# Designing a nanobody against an AMP-binding protein

The target is the AMP-binding protein from Mangrovibacter phragmitis.

Target sequence: MRIIDSQEHDELTQIALFWTASWKYPQWIAVKDSNHEISYGEQRDWMLRIVQFLKDEGVHAGDRFAIEPPPGFGLIASILAVQFIDAAYVPLNRNAPVARNSLILNDSQPRMIINESGHSNFAGFQAKSLYQMLWYLLLRIHY

Starting nanobody, numbered sequentially along the chain: QVQLQESGGGLVQPGGSLRLSCAASGTNFSRMVGGWYRQAPGKERELVASIFSRGFEFYAESVEGRFTISRDNVKNTLYLQMNSLKPEDTAMYYCRDFRSGSWGQGTQVTVSS

Every structure and outcome here comes from a computer prediction, and none is an experimental measurement.

Step 1. F52L/R54N changes two residues in the binder's CDR2 loop. Phe52 lies against the target's Leu12, Ile15, Ala16, Trp19 and Phe84, while Arg54 only grazes target Leu12. The pair scores above the starting sequence and becomes the working design. Leu52 keeps just Trp19 and Phe84, and Asn54 settles against Leu12. The binder's Ser53 also gains a hydrogen bond to target Asp86, and its Ser50 rests against target Trp19. Smaller side chains may let the loop seat better, though neither replacement can be credited alone.

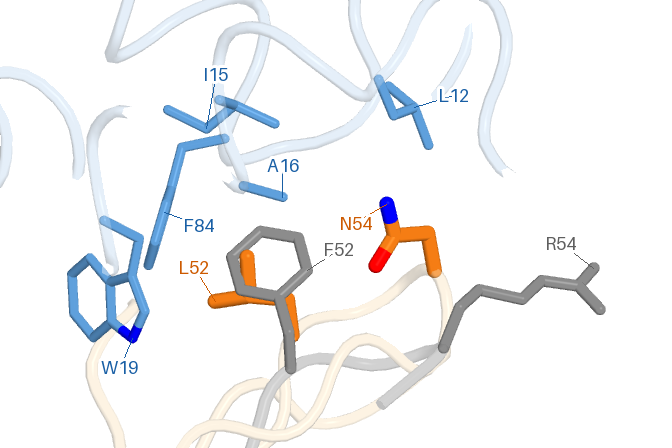
F52L/R54N near target Leu12, Ile15, Ala16, Trp19 and Phe84, with old side chains in gray, new ones in orange and target residues in blue. These views use one predicted model apiece and draw its polar contacts as dashes; the discussion ignores those that don't recur across predictions.

Step 2. S50Y/F56Y puts two tyrosines into CDR2. Ser50 touches and hydrogen-bonds to the target's Trp19, and Phe56 contacts target Ala16 and Trp19. This is expected to hurt badly, and no reliable binding arrangement emerges. A large ring may not fit where serine meets Trp19, although the extra hydroxyl at position 56 could contribute.

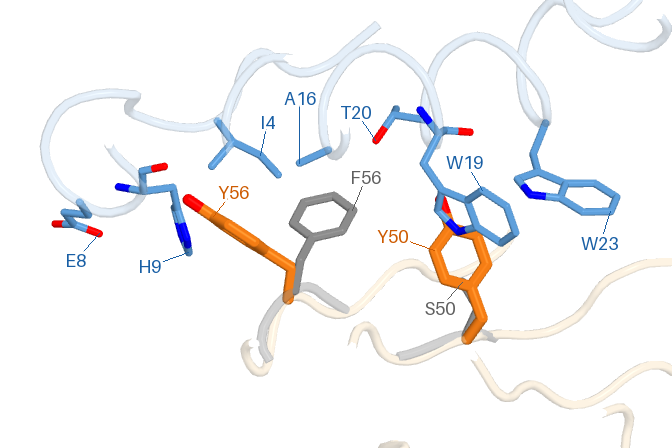
S50Y/F56Y overlaid on the earlier design's pose, near target Ala16, Trp19, Thr20 and Trp23.

Step 3. S53T/R99Y reaches into both CDR2 and CDR3. Ser53 hydrogen-bonds to the target's Asp86, while Arg99 forms a salt bridge with that same residue and touches target Val51 and Ile85. The variant scores above the working design and takes its place. Thr53 now hydrogen-bonds to the backbone of target Phe84 and leans on Asp86. Tyr99 gives up the salt bridge but spreads across target Val51, Lys55, Phe84 and Ile85. An aromatic ring plausibly suits this largely nonpolar patch, though threonine may share the credit.

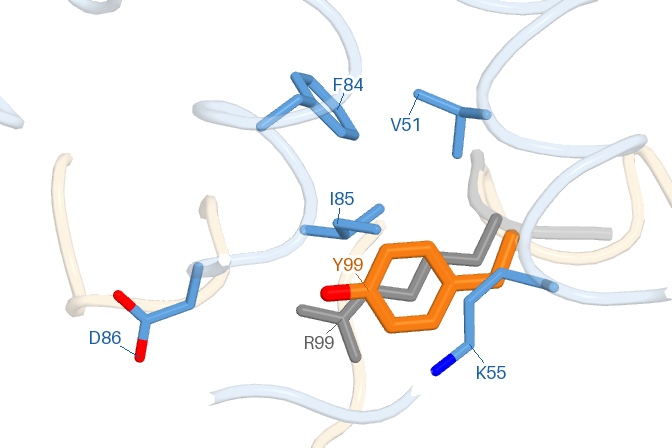
R99Y beside target Val51, Lys55, Phe84, Ile85 and Asp86.

Step 4. F56V/F58Y alters two CDR2 phenylalanines. Phe56 now sits on the target's Leu12 and Ala16, and Phe58 spans target Trp19, Thr20, Trp23 and Lys24. The result scores far below the working design. The binder shifts, leaving Val56 with only Ala16 and Tyr58 with only Trp23. The added hydroxyl may be hard to accommodate against this helix, but the smaller residue at 56 could also play a part.

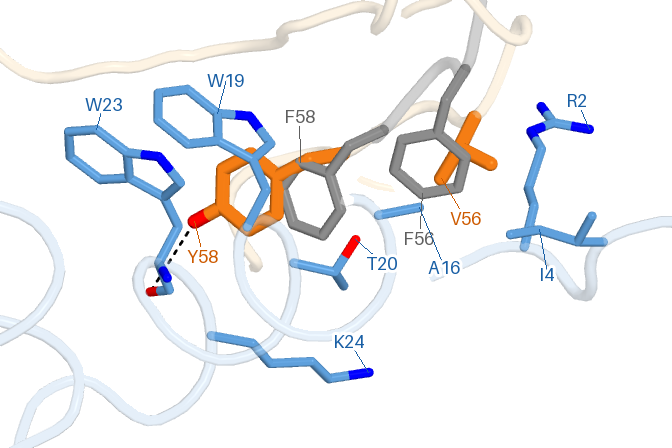
F56V/F58Y with target Ala16, Trp19, Thr20, Trp23 and Lys24.

Step 5. V33P/F56S replaces Val33 in CDR1, which touches the target's Phe84, and Phe56, which covers target Leu12 and Ala16. The design scores about level, so the working design stays. Pro33 still meets Phe84, while Ser56 only brushes Ala16. The binder's Arg31 gains a salt bridge to target Asp86, but its Thr53 loses the backbone hydrogen bond and its Phe58 leaves target Trp19. Gains and losses may cancel, and a ring at 56 appears dispensable in this combination.

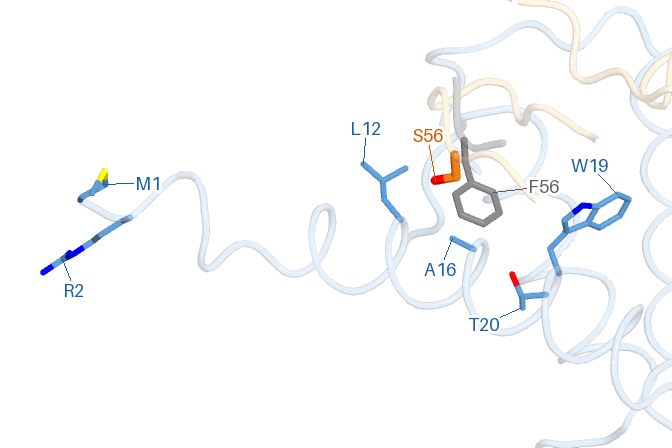
F56S near target Leu12, Ala16, Trp19 and Thr20.

Step 6. G55H/F58M changes CDR2's Gly55, which has no lasting target contact, and Phe58, which lies along the target's Trp19, Thr20, Trp23 and Lys24. The pair is expected to hurt severely, and the binder cannot be placed with confidence. Glycine may allow a loop turn that histidine resists, or flexible methionine may fill the helix surface poorly.

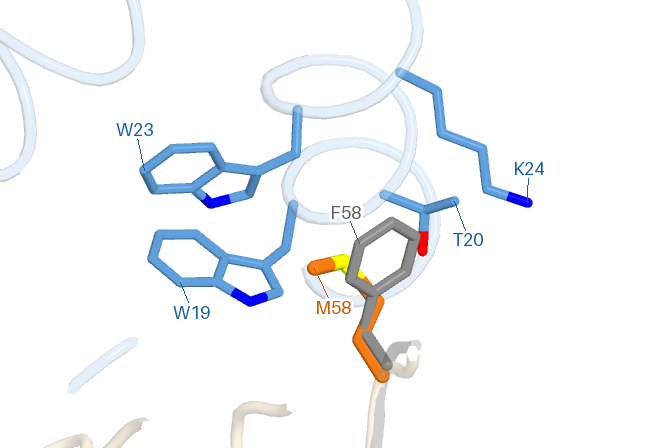
F58M against target Trp19, Thr20, Trp23 and Lys24.

Step 7. S50I/S100G swaps Ser50, the hydrogen-bond partner of the target's Trp19, and CDR3's Ser100, which skims target Gln52 and Arg140. This variant falls far below the working design, with no dependable pose. Isoleucine adds bulk and has no hydroxyl, so position 50 is again a suspect. Glycine might also loosen CDR3.

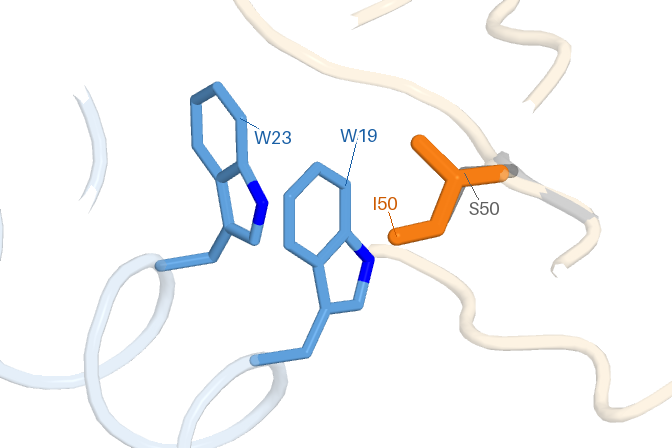
S50I overlaid on the earlier design's pose, beside target Trp19 and Trp23.

Step 8. L52E/G101T replaces Leu52, which rests on the target's Trp19 and Phe84, and CDR3's Gly101, which is in faint contact with target Gln52. The change is expected to hurt greatly, and the prediction settles on no clear complex. Burying a charged carboxylate against two aromatic rings is probably costly, though threonine could also disturb CDR3.

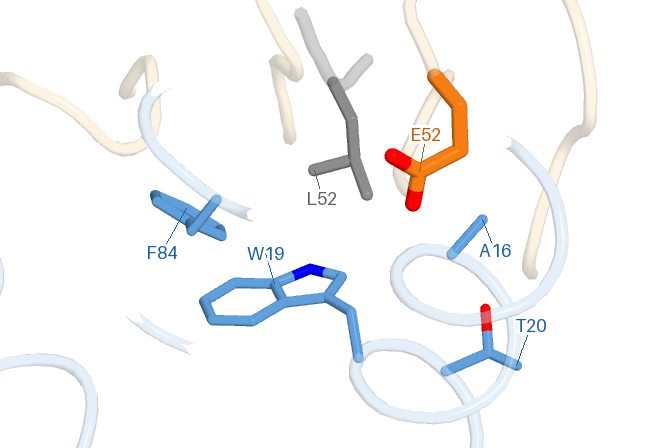
L52E near target Ala16, Trp19, Thr20 and Phe84.

Step 9. F56M/F98Y changes Phe56, over the target's Leu12 and Ala16, and CDR3's Phe98, which meets target Trp19 and Phe84. The variant scores well below the working design, by a large margin, and its position on the target is uncertain. Tyrosine adds only a hydroxyl, but that group may find no room or partner in this nonpolar spot. Methionine's share cannot be separated out.

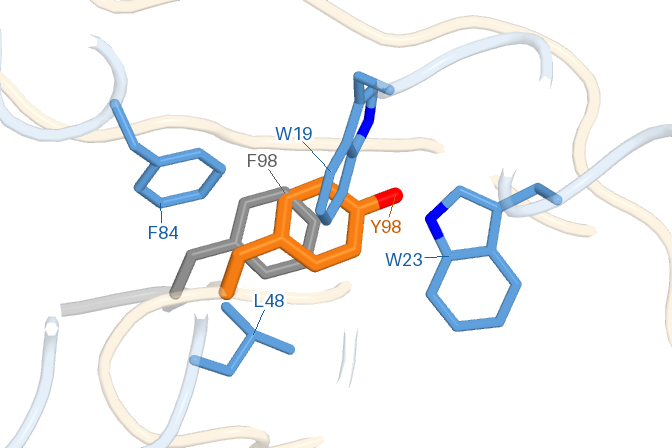
F98Y among target Trp19, Trp23, Leu48 and Phe84.

Step 10. L52Y/F98Q changes Leu52 and Phe98 together, both of which touch the target's Trp19 and Phe84. A large drop follows, putting the design far below the working one with no trustworthy pose. Position 52 accepted a ring in the starting design, so size alone is an unlikely explanation. More probably, polar groups at either position suit this aromatic surface poorly.

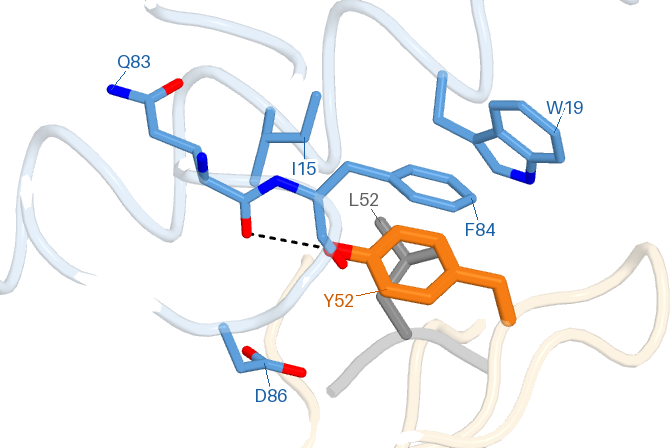
L52Y near target Ile15, Trp19, Gln83, Phe84 and Asp86.

Step 11. F98W/S100N stays within CDR3, where Phe98 contacts the target's Trp19 and Phe84, and Ser100 lightly touches target Gln52 and Arg140. These replacements are expected to hurt considerably, scoring far below the working design. Trp98 reaches target Trp19, Trp23 and Leu48 but leaves Phe84, and Asn100 hydrogen-bonds to target Lys55. Meanwhile the binder's Ser50 and Phe58 lose their close fit against Trp19, and its Thr53 loses the backbone hydrogen bond. The larger ring may push CDR2 out of place, outweighing the new contacts.

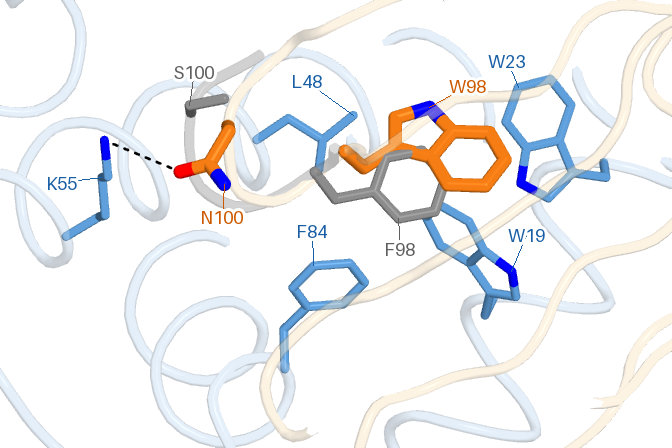
F98W/S100N with target Trp19, Trp23, Leu48, Lys55 and Phe84.

Step 12. N54T/E57P changes CDR2's Asn54, which touches the target's Glu8 and Leu12, and Glu57, which makes no consistent target contact. The pair scores below the working design, a plain but moderate loss. Thr54 moves to target Asp10, and Pro57 remains uninvolved. The binder's Leu52 and Phe98 pick up target Ala16 and Trp23, respectively. However, its Thr53 loses its hold on target Phe84 and Asp86, and framework Tyr37 leaves Trp23. Either replacement could be reshaping the loop.

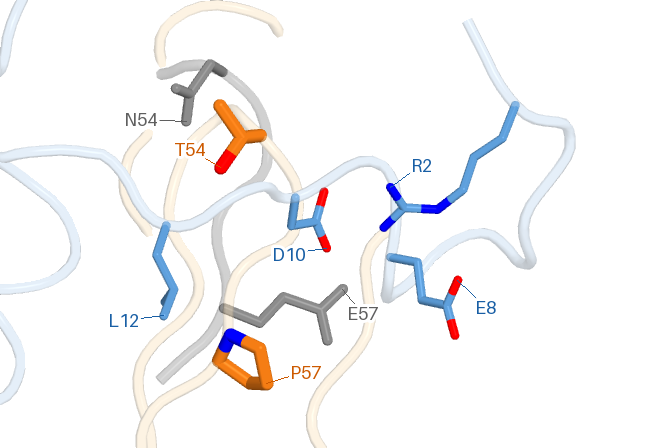
N54T/E57P near target Arg2, Glu8, Asp10 and Leu12.

Step 13. S50H/T53S replaces Ser50, bonded to the target's Trp19, and Thr53, which hydrogen-bonds to the target's Phe84 backbone and touches Asp86. The combination is expected to hurt heavily, and no convincing complex forms. Serine at 53 was compatible with a pose earlier, which points toward histidine. Like tyrosine and isoleucine, it may be too large for position 50.

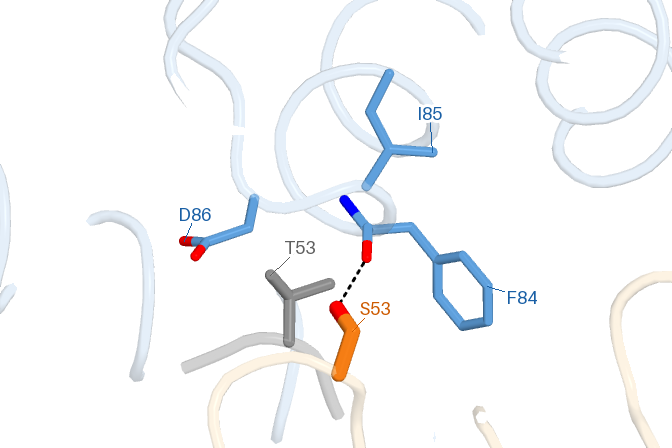
T53S beside target Phe84, Ile85 and Asp86.

Step 14. F56W/E57I changes neighbors in CDR2. Phe56 lies on the target's Leu12 and Ala16, while Glu57 has no steady partner on the target. Compared with the working design, the variant scores far below. The binder moves, Trp56 retains only Ala16, and Ile57 finds no lasting contact. The binder's Phe58 also comes off target Trp19. The contacts do not show which replacement causes the shift.

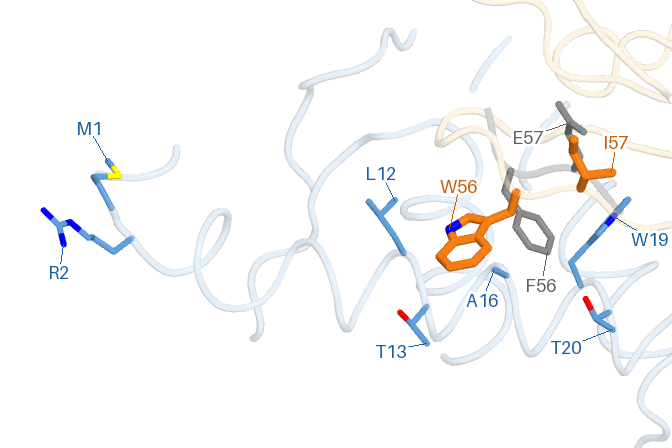
F56W/E57I near target Leu12, Thr13, Ala16, Trp19 and Thr20.

Step 15. L52V/F56Y shortens Leu52, which contacts the target's Trp19 and Phe84, and adds a hydroxyl to Phe56, which contacts target Leu12 and Ala16. This is expected to hurt sharply, leaving the pose unresolved. Valine may be too short to reach both aromatic rings. Tyr56 also appeared in step 2, however, so it could contribute to both losses.

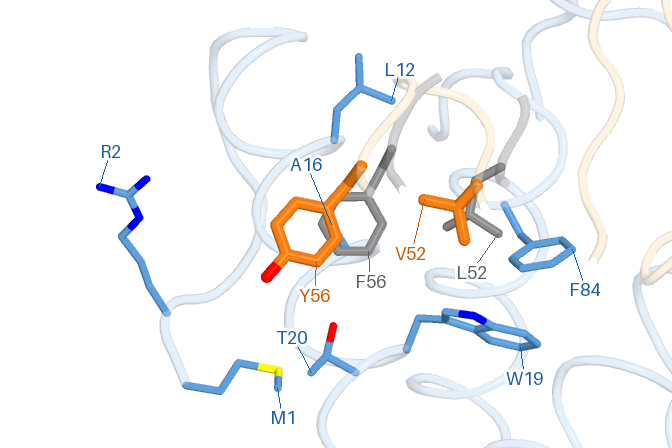
L52V/F56Y with target Leu12, Ala16, Trp19, Thr20 and Phe84.

Step 16. F58L/Y99F replaces Phe58, on the target's Trp19, Thr20, Trp23 and Lys24, and Tyr99, on target Val51, Lys55, Phe84 and Ile85. The pair scores about the same as the working design and is not carried forward. Leu58 keeps all but Lys24, and Phe99 keeps every partner. This suggests that the ring matters more than the hydroxyl at 99. Position 58 seems to accept leucine, although the methionine and tyrosine variants fared badly.

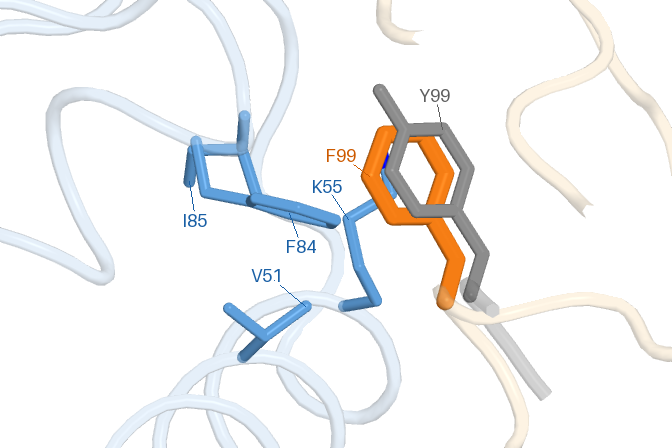
Y99F against target Val51, Lys55, Phe84 and Ile85.

The best design is the one from step 3, carrying F52L/S53T/R54N/R99Y. It scores far above the start, and its interface is predicted with confidence.

Final sequence: QVQLQESGGGLVQPGGSLRLSCAASGTNFSRMVGGWYRQAPGKERELVASILTNGFEFYAESVEGRFTISRDNVKNTLYLQMNSLKPEDTAMYYCRDFYSGSWGQGTQVTVSS

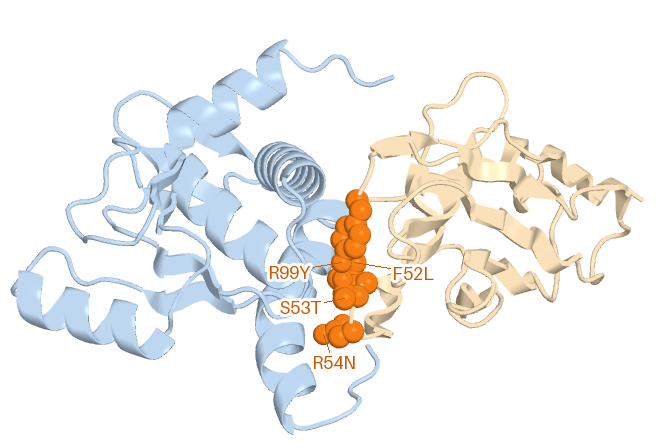
The whole final complex, with the target in pale blue, the binder in pale orange and side chains that differ from the start as orange spheres.

The predictions favor a binder that fits closely around the target's Trp19 and Phe84. Binder Leu52 and Phe98 touch both, with Val33 supporting the contact at Phe84. Nonpolar side chains of the right size seem to matter here, since variants with polar groups at 52 or 98, valine at 52 or tryptophan at 98 all score far lower. Beside Trp19, binder position 50 appears to need a small hydrogen-bonding serine.

Around this center, the predictions favor phenylalanine or leucine at binder position 58, near target Trp23, which framework Tyr37 and Leu47 also touch. An aromatic ring at binder position 99 suits target Val51, Lys55, Phe84 and Ile85. Binder Thr53 supplies a hydrogen bond to the Phe84 backbone, while Asn54 and Phe56 cover target Leu12. Position 56 is the least clear, as only its serine variant holds level.

Because replacements come in pairs, these preferences remain inferences. The predictions argue most strongly against bulk at binder position 50, charge or polarity at 52 and 98, and new contacts that come at the cost of CDR2's fit against the target.